The target was the AadA adenylyltransferase C-terminal domain-containing protein from Pseudomonadota, possibly represented here by a single domain. Its site was mostly helical, with hydrophobic residues such as M7, F16 and L75 lying among charged ones such as R6, K19 and R68.

Target sequence: MLTLARMWRTSTTGDFITKDAAATWAANQMPDQEAGTLIHAREAYLGKVRDDWGNRQSASERTATFLRQRVLELL

Starting minibinder, 85 residues: HSFSSAFSEEEEAATEEAMEEVDKLLKELKNGDIKDKYAEVKSMFRDLKDEFKSAKKKGSASKEVAAEALKLLKKLIKKMLQMAA

The two are predicted to dock like this:
């Protein structure tokens, strides 16, 4: 999920940024639900929250689908 | 192999093939006019490999997400090489 955000940034701007910065950048351009899921992934990556995806599988899939489509349309 | 195992094995084999293709494209990038981008693209590739291995170990549905992301990375590198040519 976070690496998809990195790819979206690079496909859009040509530059390369960190996973945590890419998550913030992408979240500002996403619907609120998908953005919240991406920010949760960012917080888990940073060790600020537990990595508890058991109840979040559908949300994770929707967020990944959104990000994949954004990258695919720029390639 | 059962058809259930073949479904999982087919997805894994396709992902490993995509990884091999990305490796080849990274060599082209390293030796080409845009070699200054090599470290960053290699970093993305390593992250995706780690995500796929982690999801595979956990038996997580996110394995498919990581596999699709690897295919997109392949396309991104091809586009970068085309634009440099």
């Amino acid at each position: 999920m976070l690496t998809l955000a990195r790819m979206w940034r690079t496909s859009t701007t040509g530059d390369f940024i960190t996973k945590d910065a890419a998550a913030t950048w992408a979240a500002n351009q996403m619907p609120d639900q998908e953005a919240g899921t991406l920010i949760h992934a960012r917080e888990a990556y940073l060790g600020k929250v537990r990595d508890d995806w058991g109840n979040r599988q559908s949300a994770s899939e929707r967020t990944a689908t959104f990000l994949r489509q954004r990258v695919l349309e720029l390639l | 192999h059962s058809f259930s195992s073949a479904f999982s094995e087919e997805e894994e084999a396709a992902t490993e093939e995509a990884m091999e293709e990305v490796d080849k494209l990274l060599k082209e990038l390293k030796n080409g006019d845009i070699k200054d981008k090599y470290a960053e693209v290699k970093s993305m590739f390593r992250d995706l490999k780690d995500e796929f291995k982690s999801a595979k170990k956990k038996g997580s549905a996110s394995k498919e997400v990581a596999a699709e992301a690897l295919k997109l990375l392949k396309k991104l590198i091809k586009k970068m090489l085309q634009m440099a040519a």

All structures and binding effects were computed with a model, and none was measured. The binder faced the target mainly through helices 2 and 3. Each round added mutations to the parent, the best design up to that point, and was compared with it.

Round 1 introduced K58G, A61L and A69S, which together were predicted to improve binding. In the binder's loop, A61 had only grazed target E61, whereas the longer L61 rested against target S60. On helix 3, S69 traded alanine's packing against target L4 for light contact with target L4, M7 and R68. Position 58 made no lasting contact in either form. Leucine's reach may have helped, though it was not tested alone. This design became the parent.

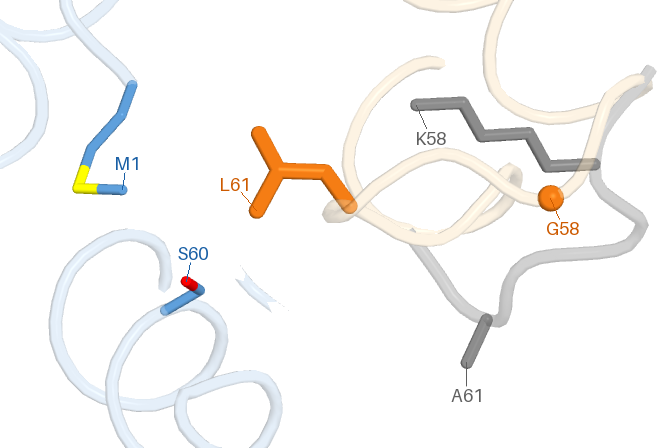
A61L and K58G near target M1 and S60, with the old binder laid onto the new pose; old side chains are gray, new ones orange and target residues blue. Each close-up shows one of several predicted models, with close polar atoms joined by dashes; the discussion ignores those that don't recur across predictions.

Round 2 tried E51L and S60D, and the design ranked worse. Binder E51, on helix 2, had brushed target M1, and leucine lost that touch. In the loop, D60 lay against target W53 as serine had, while binder D47 gained packing with target K19. Placing a charge beside an aromatic ring may have been costly, since aspartate is harder to strip of water than serine.

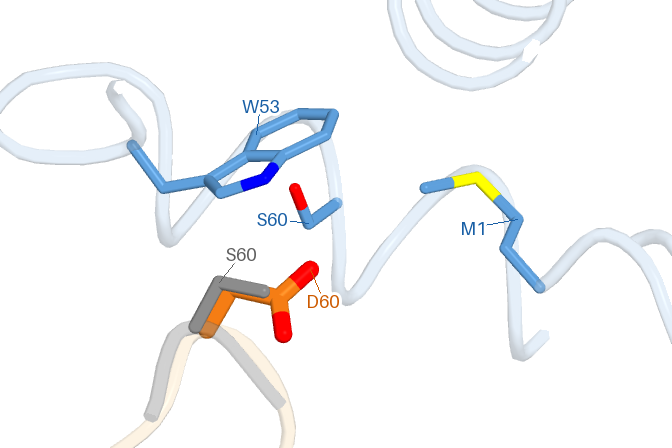
S60D with target M1, W53 and S60.

In round 3, E40Y and E68L were predicted to impair binding. Binder E40, on helix 2, had formed a salt bridge with target R6 and leaned on F16. Tyrosine touched both and hydrogen-bonded to target T10 and the I17 backbone. The salt bridge to R6 shifted to binder D47, and binder D36 reached F16, but binder V41 and M44 lost that ring. L68 still met target R68, without a complementary charge. The new hydrogen bonds apparently did not make up for the losses.

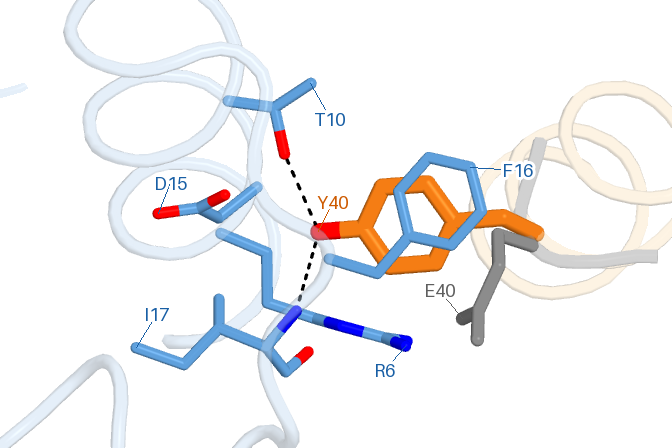
E40Y with target R6, T10, D15, F16 and I17.

Round 4 combined E20A, E51A and E68D and ranked worse. Binder position 20, on helix 1, stayed clear of the target, and A51 lost the faint contact with target M1. D68 kept its contact with target R68 and even added a salt bridge, so the contacts did not readily explain the result. Aspartate's poor fit in helices was one possible cost.

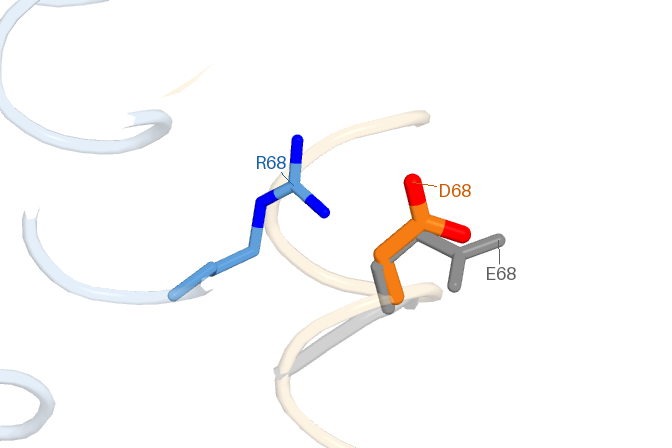
E68D with target R68.

Round 5 made L48H, S69R and L76D, a set predicted to diminish binding sharply. The model could not place this binder reliably. In the parent, L48 had sat against target T3, S69 near target R68, and L76 against target M7 and L75. The mutations would have put arginine beside arginine and an acid on a hydrophobic patch, either of which could plausibly have disrupted the interface.

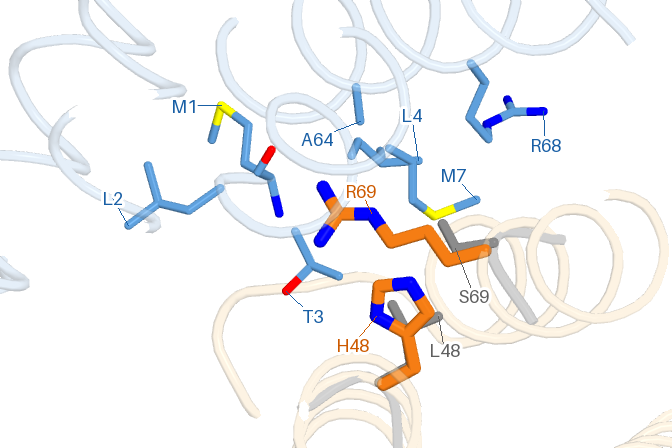
S69R and L48H, with the variant laid onto the earlier design's pose, near target M1, L2, T3, L4, M7, A64 and R68.

Round 6 paired E51N with L76S, and the combination was predicted to be harmful. Binder N51 lost the slight touch on target M1. On helix 3, S76 only skimmed target M7 and L75, where leucine had made firm contact. A small polar side chain was probably a poor partner for these greasy residues.

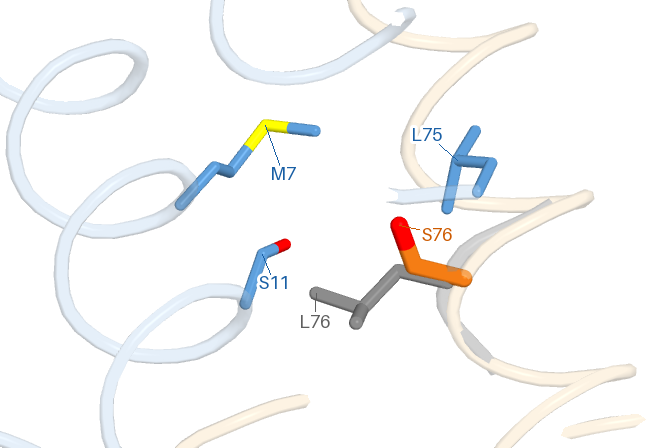
L76S with target M7, S11 and L75.

With M44N and L48M, round 7 ranked worse. Binder M44 had been central to helix 2, spanning target T3, R6, M7 and F16. Asparagine kept only T3, adding a hydrogen bond to its backbone. M48 reached both T3 and M7, but binder K37 lost target F16 and binder S43 lost its hydrogen bond to target R6. Giving up the long, flexible nonpolar side chain at 44 seemed the likeliest cause.

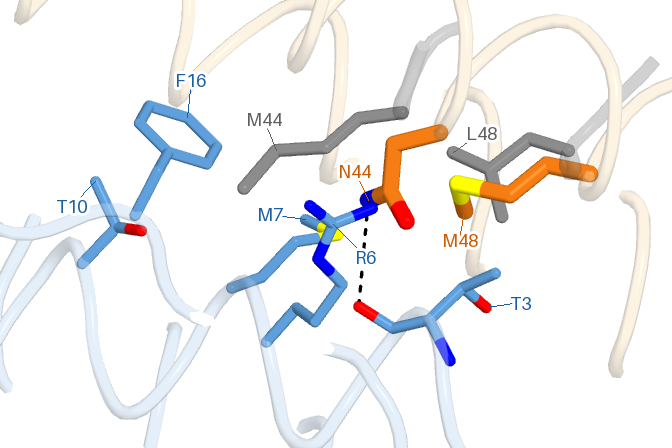
M44N and L48M with target T3, R6, M7, T10 and F16.

Round 8 brought E40R, L48V and L76Y and ranked far worse, with no trustworthy binding geometry. Judging from the parent, binder R40 would have faced target R6 with a like charge, V48 offered less reach toward target T3, and Y76 might have crowded target M7 and L75. Their effects could not be separated.

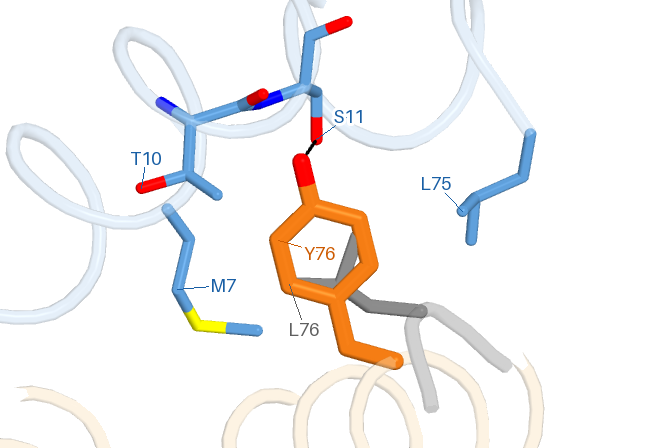
L76Y with target M7, T10, S11 and L75.

In round 9, V65S and L76V on helix 3 were predicted to boost binding. Binder V65 had made only glancing contact with target A64 and R68. Serine hydrogen-bonded to target E61 and R68, and its backbone also bonded to R68. Nearby, binder S69 gained a hydrogen bond to R68, L61 reached target A64, and K75 settled against target L75. V76 sat more loosely than leucine, lightly touching target M7, S11, V71 and L75, and binder K79 lost its bond to the target L74 backbone. The new polar network probably outweighed these losses, and both mutations were carried forward.

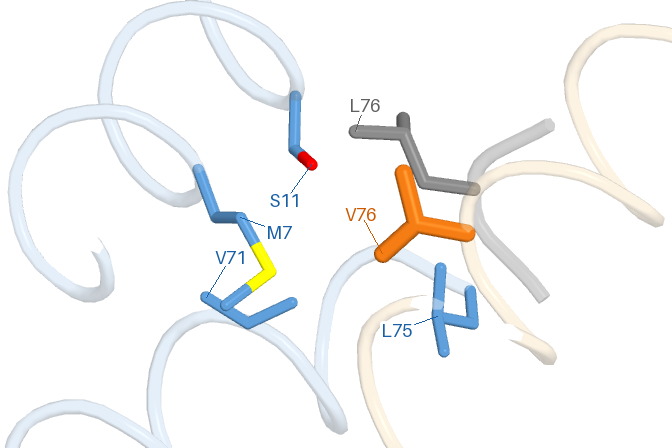
L76V with target M7, S11, V71 and L75.

Round 10 tested E40I and V41T, which were predicted to impair binding. Binder I40 still lay against target R6 and F16 but could not form the salt bridge. The more polar T41 came away from F16, as did binder K37 and M44. As in round 3, replacing E40 coincided with poorer coverage of that ring.

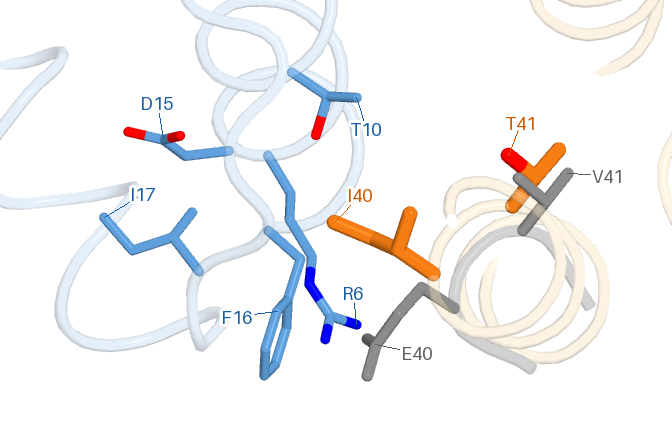
E40I and V41T with target R6, T10, D15, F16 and I17.

S65E, K75Q and K79L followed in round 11, and the design ranked far worse. Binder E65 bonded to the backbone of target E61 but brought the acidic side chains close together and lost the bonds to target R68. Binder L61 moved from target S60, E61 and A64 to M1. Q75 held target L75 only loosely, while L79 preserved lysine's contact with it. Charge repulsion at 65 was a plausible cause of the rearrangement.

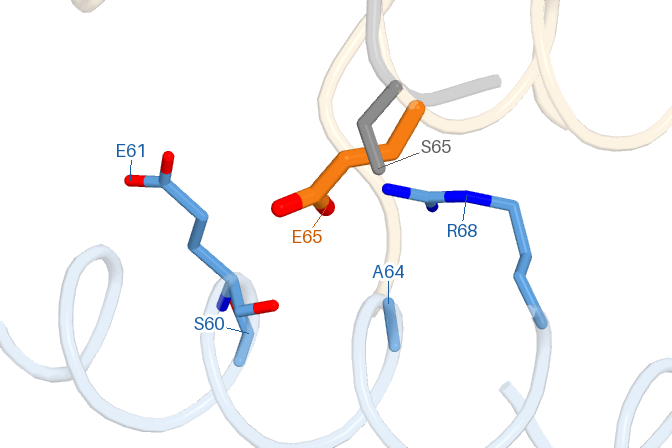
S65E with target S60, E61, A64 and R68.

Round 12 made L61N, E68Y and V76I, together predicted to be very harmful. Binder N61 gave up target S60, E61 and A64 for a faint touch on M1, and the backbones of binder S62 and S65 lost their hydrogen bonds to the target. Y68 stayed against target R68. I76 met target M7 more firmly, and binder K79 regained the target L74 backbone, so the damage seemed to lie mainly around the loop.

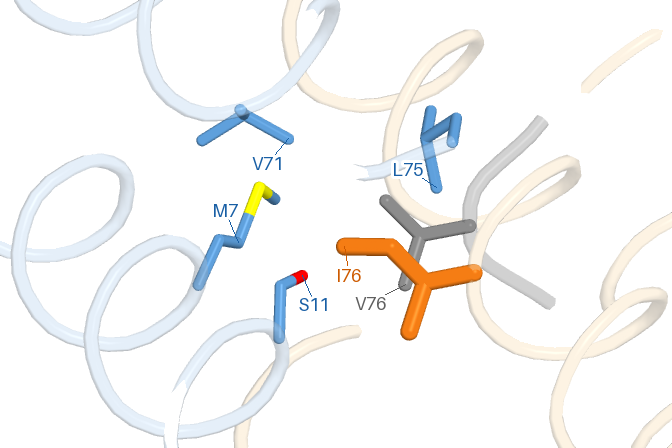
V76I with target M7, S11, V71 and L75.

Round 13 placed V41F, S43W and K57R on helix 2 and ranked better. Binder F41 kept valine's contact with target F16, now offering an aromatic ring to an aromatic partner. W43 lost serine's hydrogen bond to target R6 and made no lasting contact, while position 57 remained off the interface. The larger surface at 41 may have helped, but the contacts did not establish a cause. All three mutations entered the parent.

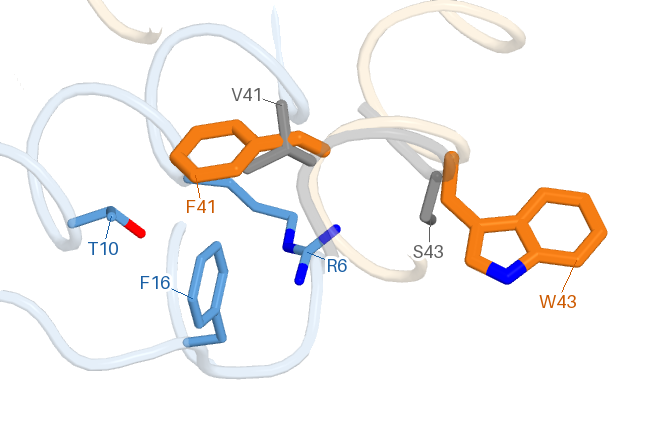
V41F and S43W with target R6, T10 and F16.

In round 14, S60A, L61V and E68F were predicted to diminish binding. Binder A60 stayed against target W53 and gained a backbone hydrogen bond to target S60. The shorter V61, however, only brushed target Q57 and E61, again suggesting that leucine's reach mattered. F68 met target R68 without an opposite charge, and binder L72 lost target M7.

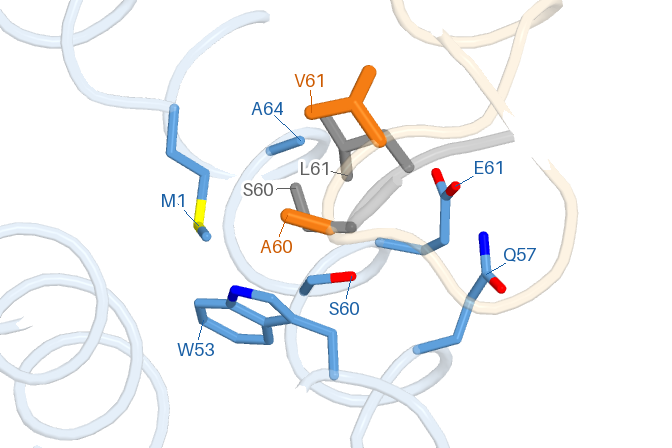
L61V and S60A with target M1, W53, Q57, S60, E61 and A64.

Round 15 combined D47Q, L72I and L73F, and the result ranked worse. Binder Q47 still touched target K19 and hydrogen-bonded to R6, but the K19 salt bridge was gone. On helix 3, I72 kept target R68, V71 and L72 while losing M7, which F73 contacted as leucine had. Binder M44 also lost target T3. New contacts from binder F41, L48 and E51, to target T10, M7 and T3 respectively, apparently did not compensate.

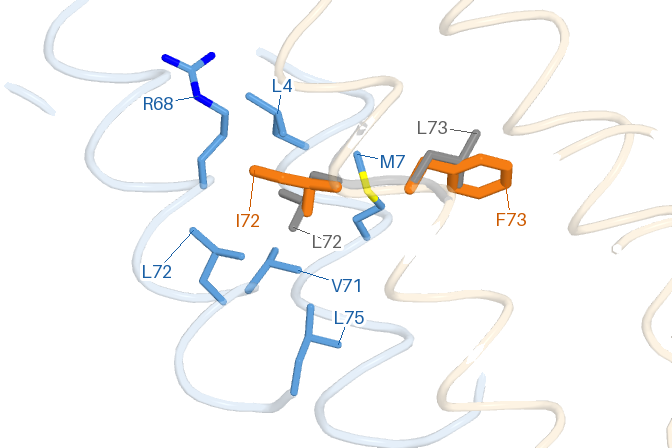
L72I and L73F with target L4, M7, R68, V71, L72 and L75.

Round 16 introduced S62G, S65H and S69Y, which were predicted to impair binding severely. The binder's serines had hydrogen-bonded to target E61 and R68, and those bonds vanished. G62 made no lasting contact, H65 just grazed E61, and Y69 lay against target L4 and R68. Binder S60 lost target W53, and binder L61 lost E61. The rings were probably too bulky for the close approach that serine allowed.

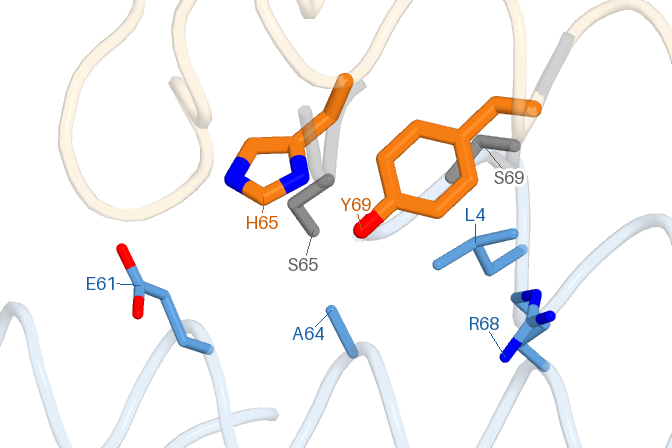
S69Y and S65H with target L4, E61, A64 and R68.

The best design overall came from round 13 and carried V41F, S43W, K57R, K58G, A61L, V65S, A69S and L76V. It ranked far better than the start, and its interface was predicted with confidence.

Final sequence: HSFSSAFSEEEEAATEEAMEEVDKLLKELKNGDIKDKYAEFKWMFRDLKDEFKSAKRGGSLSKESAAESLKLLKKVIKKMLQMAA

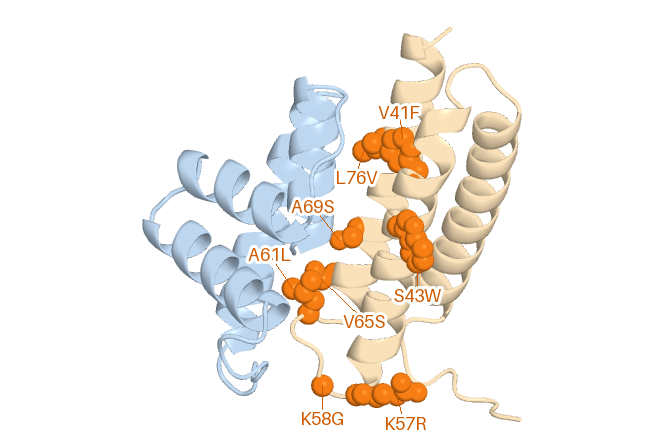
The final complex, with the target pale blue, the binder pale orange and the side chains that differ from the start as orange spheres.

Because mutations always came in groups, the preferences at single positions remained inferences. On helix 2, the predictions favored covering the target's T3, M7 and F16 with binder F41, M44 and L48, alongside acidic E40 and D47 to pair with target R6 and K19. In the loop and helix 3, they favored leucine at 61 and small hydrogen-bonding serines at 62, 65 and 69, facing target E61 and R68, with glutamate retained at 68. Farther along, they favored leucines at 72 and 73 against target M7, V71 and L72, a modest nonpolar residue such as valine at 76, and the long side chains of K75 and K79 against target L75.

The predictions argued against like charges facing target R6, E61 or R68, bulky residues at 65 or 69, shorter replacements for L61, and polar substitutions at 41, 44 or 76. Extra hydrogen bonds elsewhere generally did not offset the loss of these complementary contacts.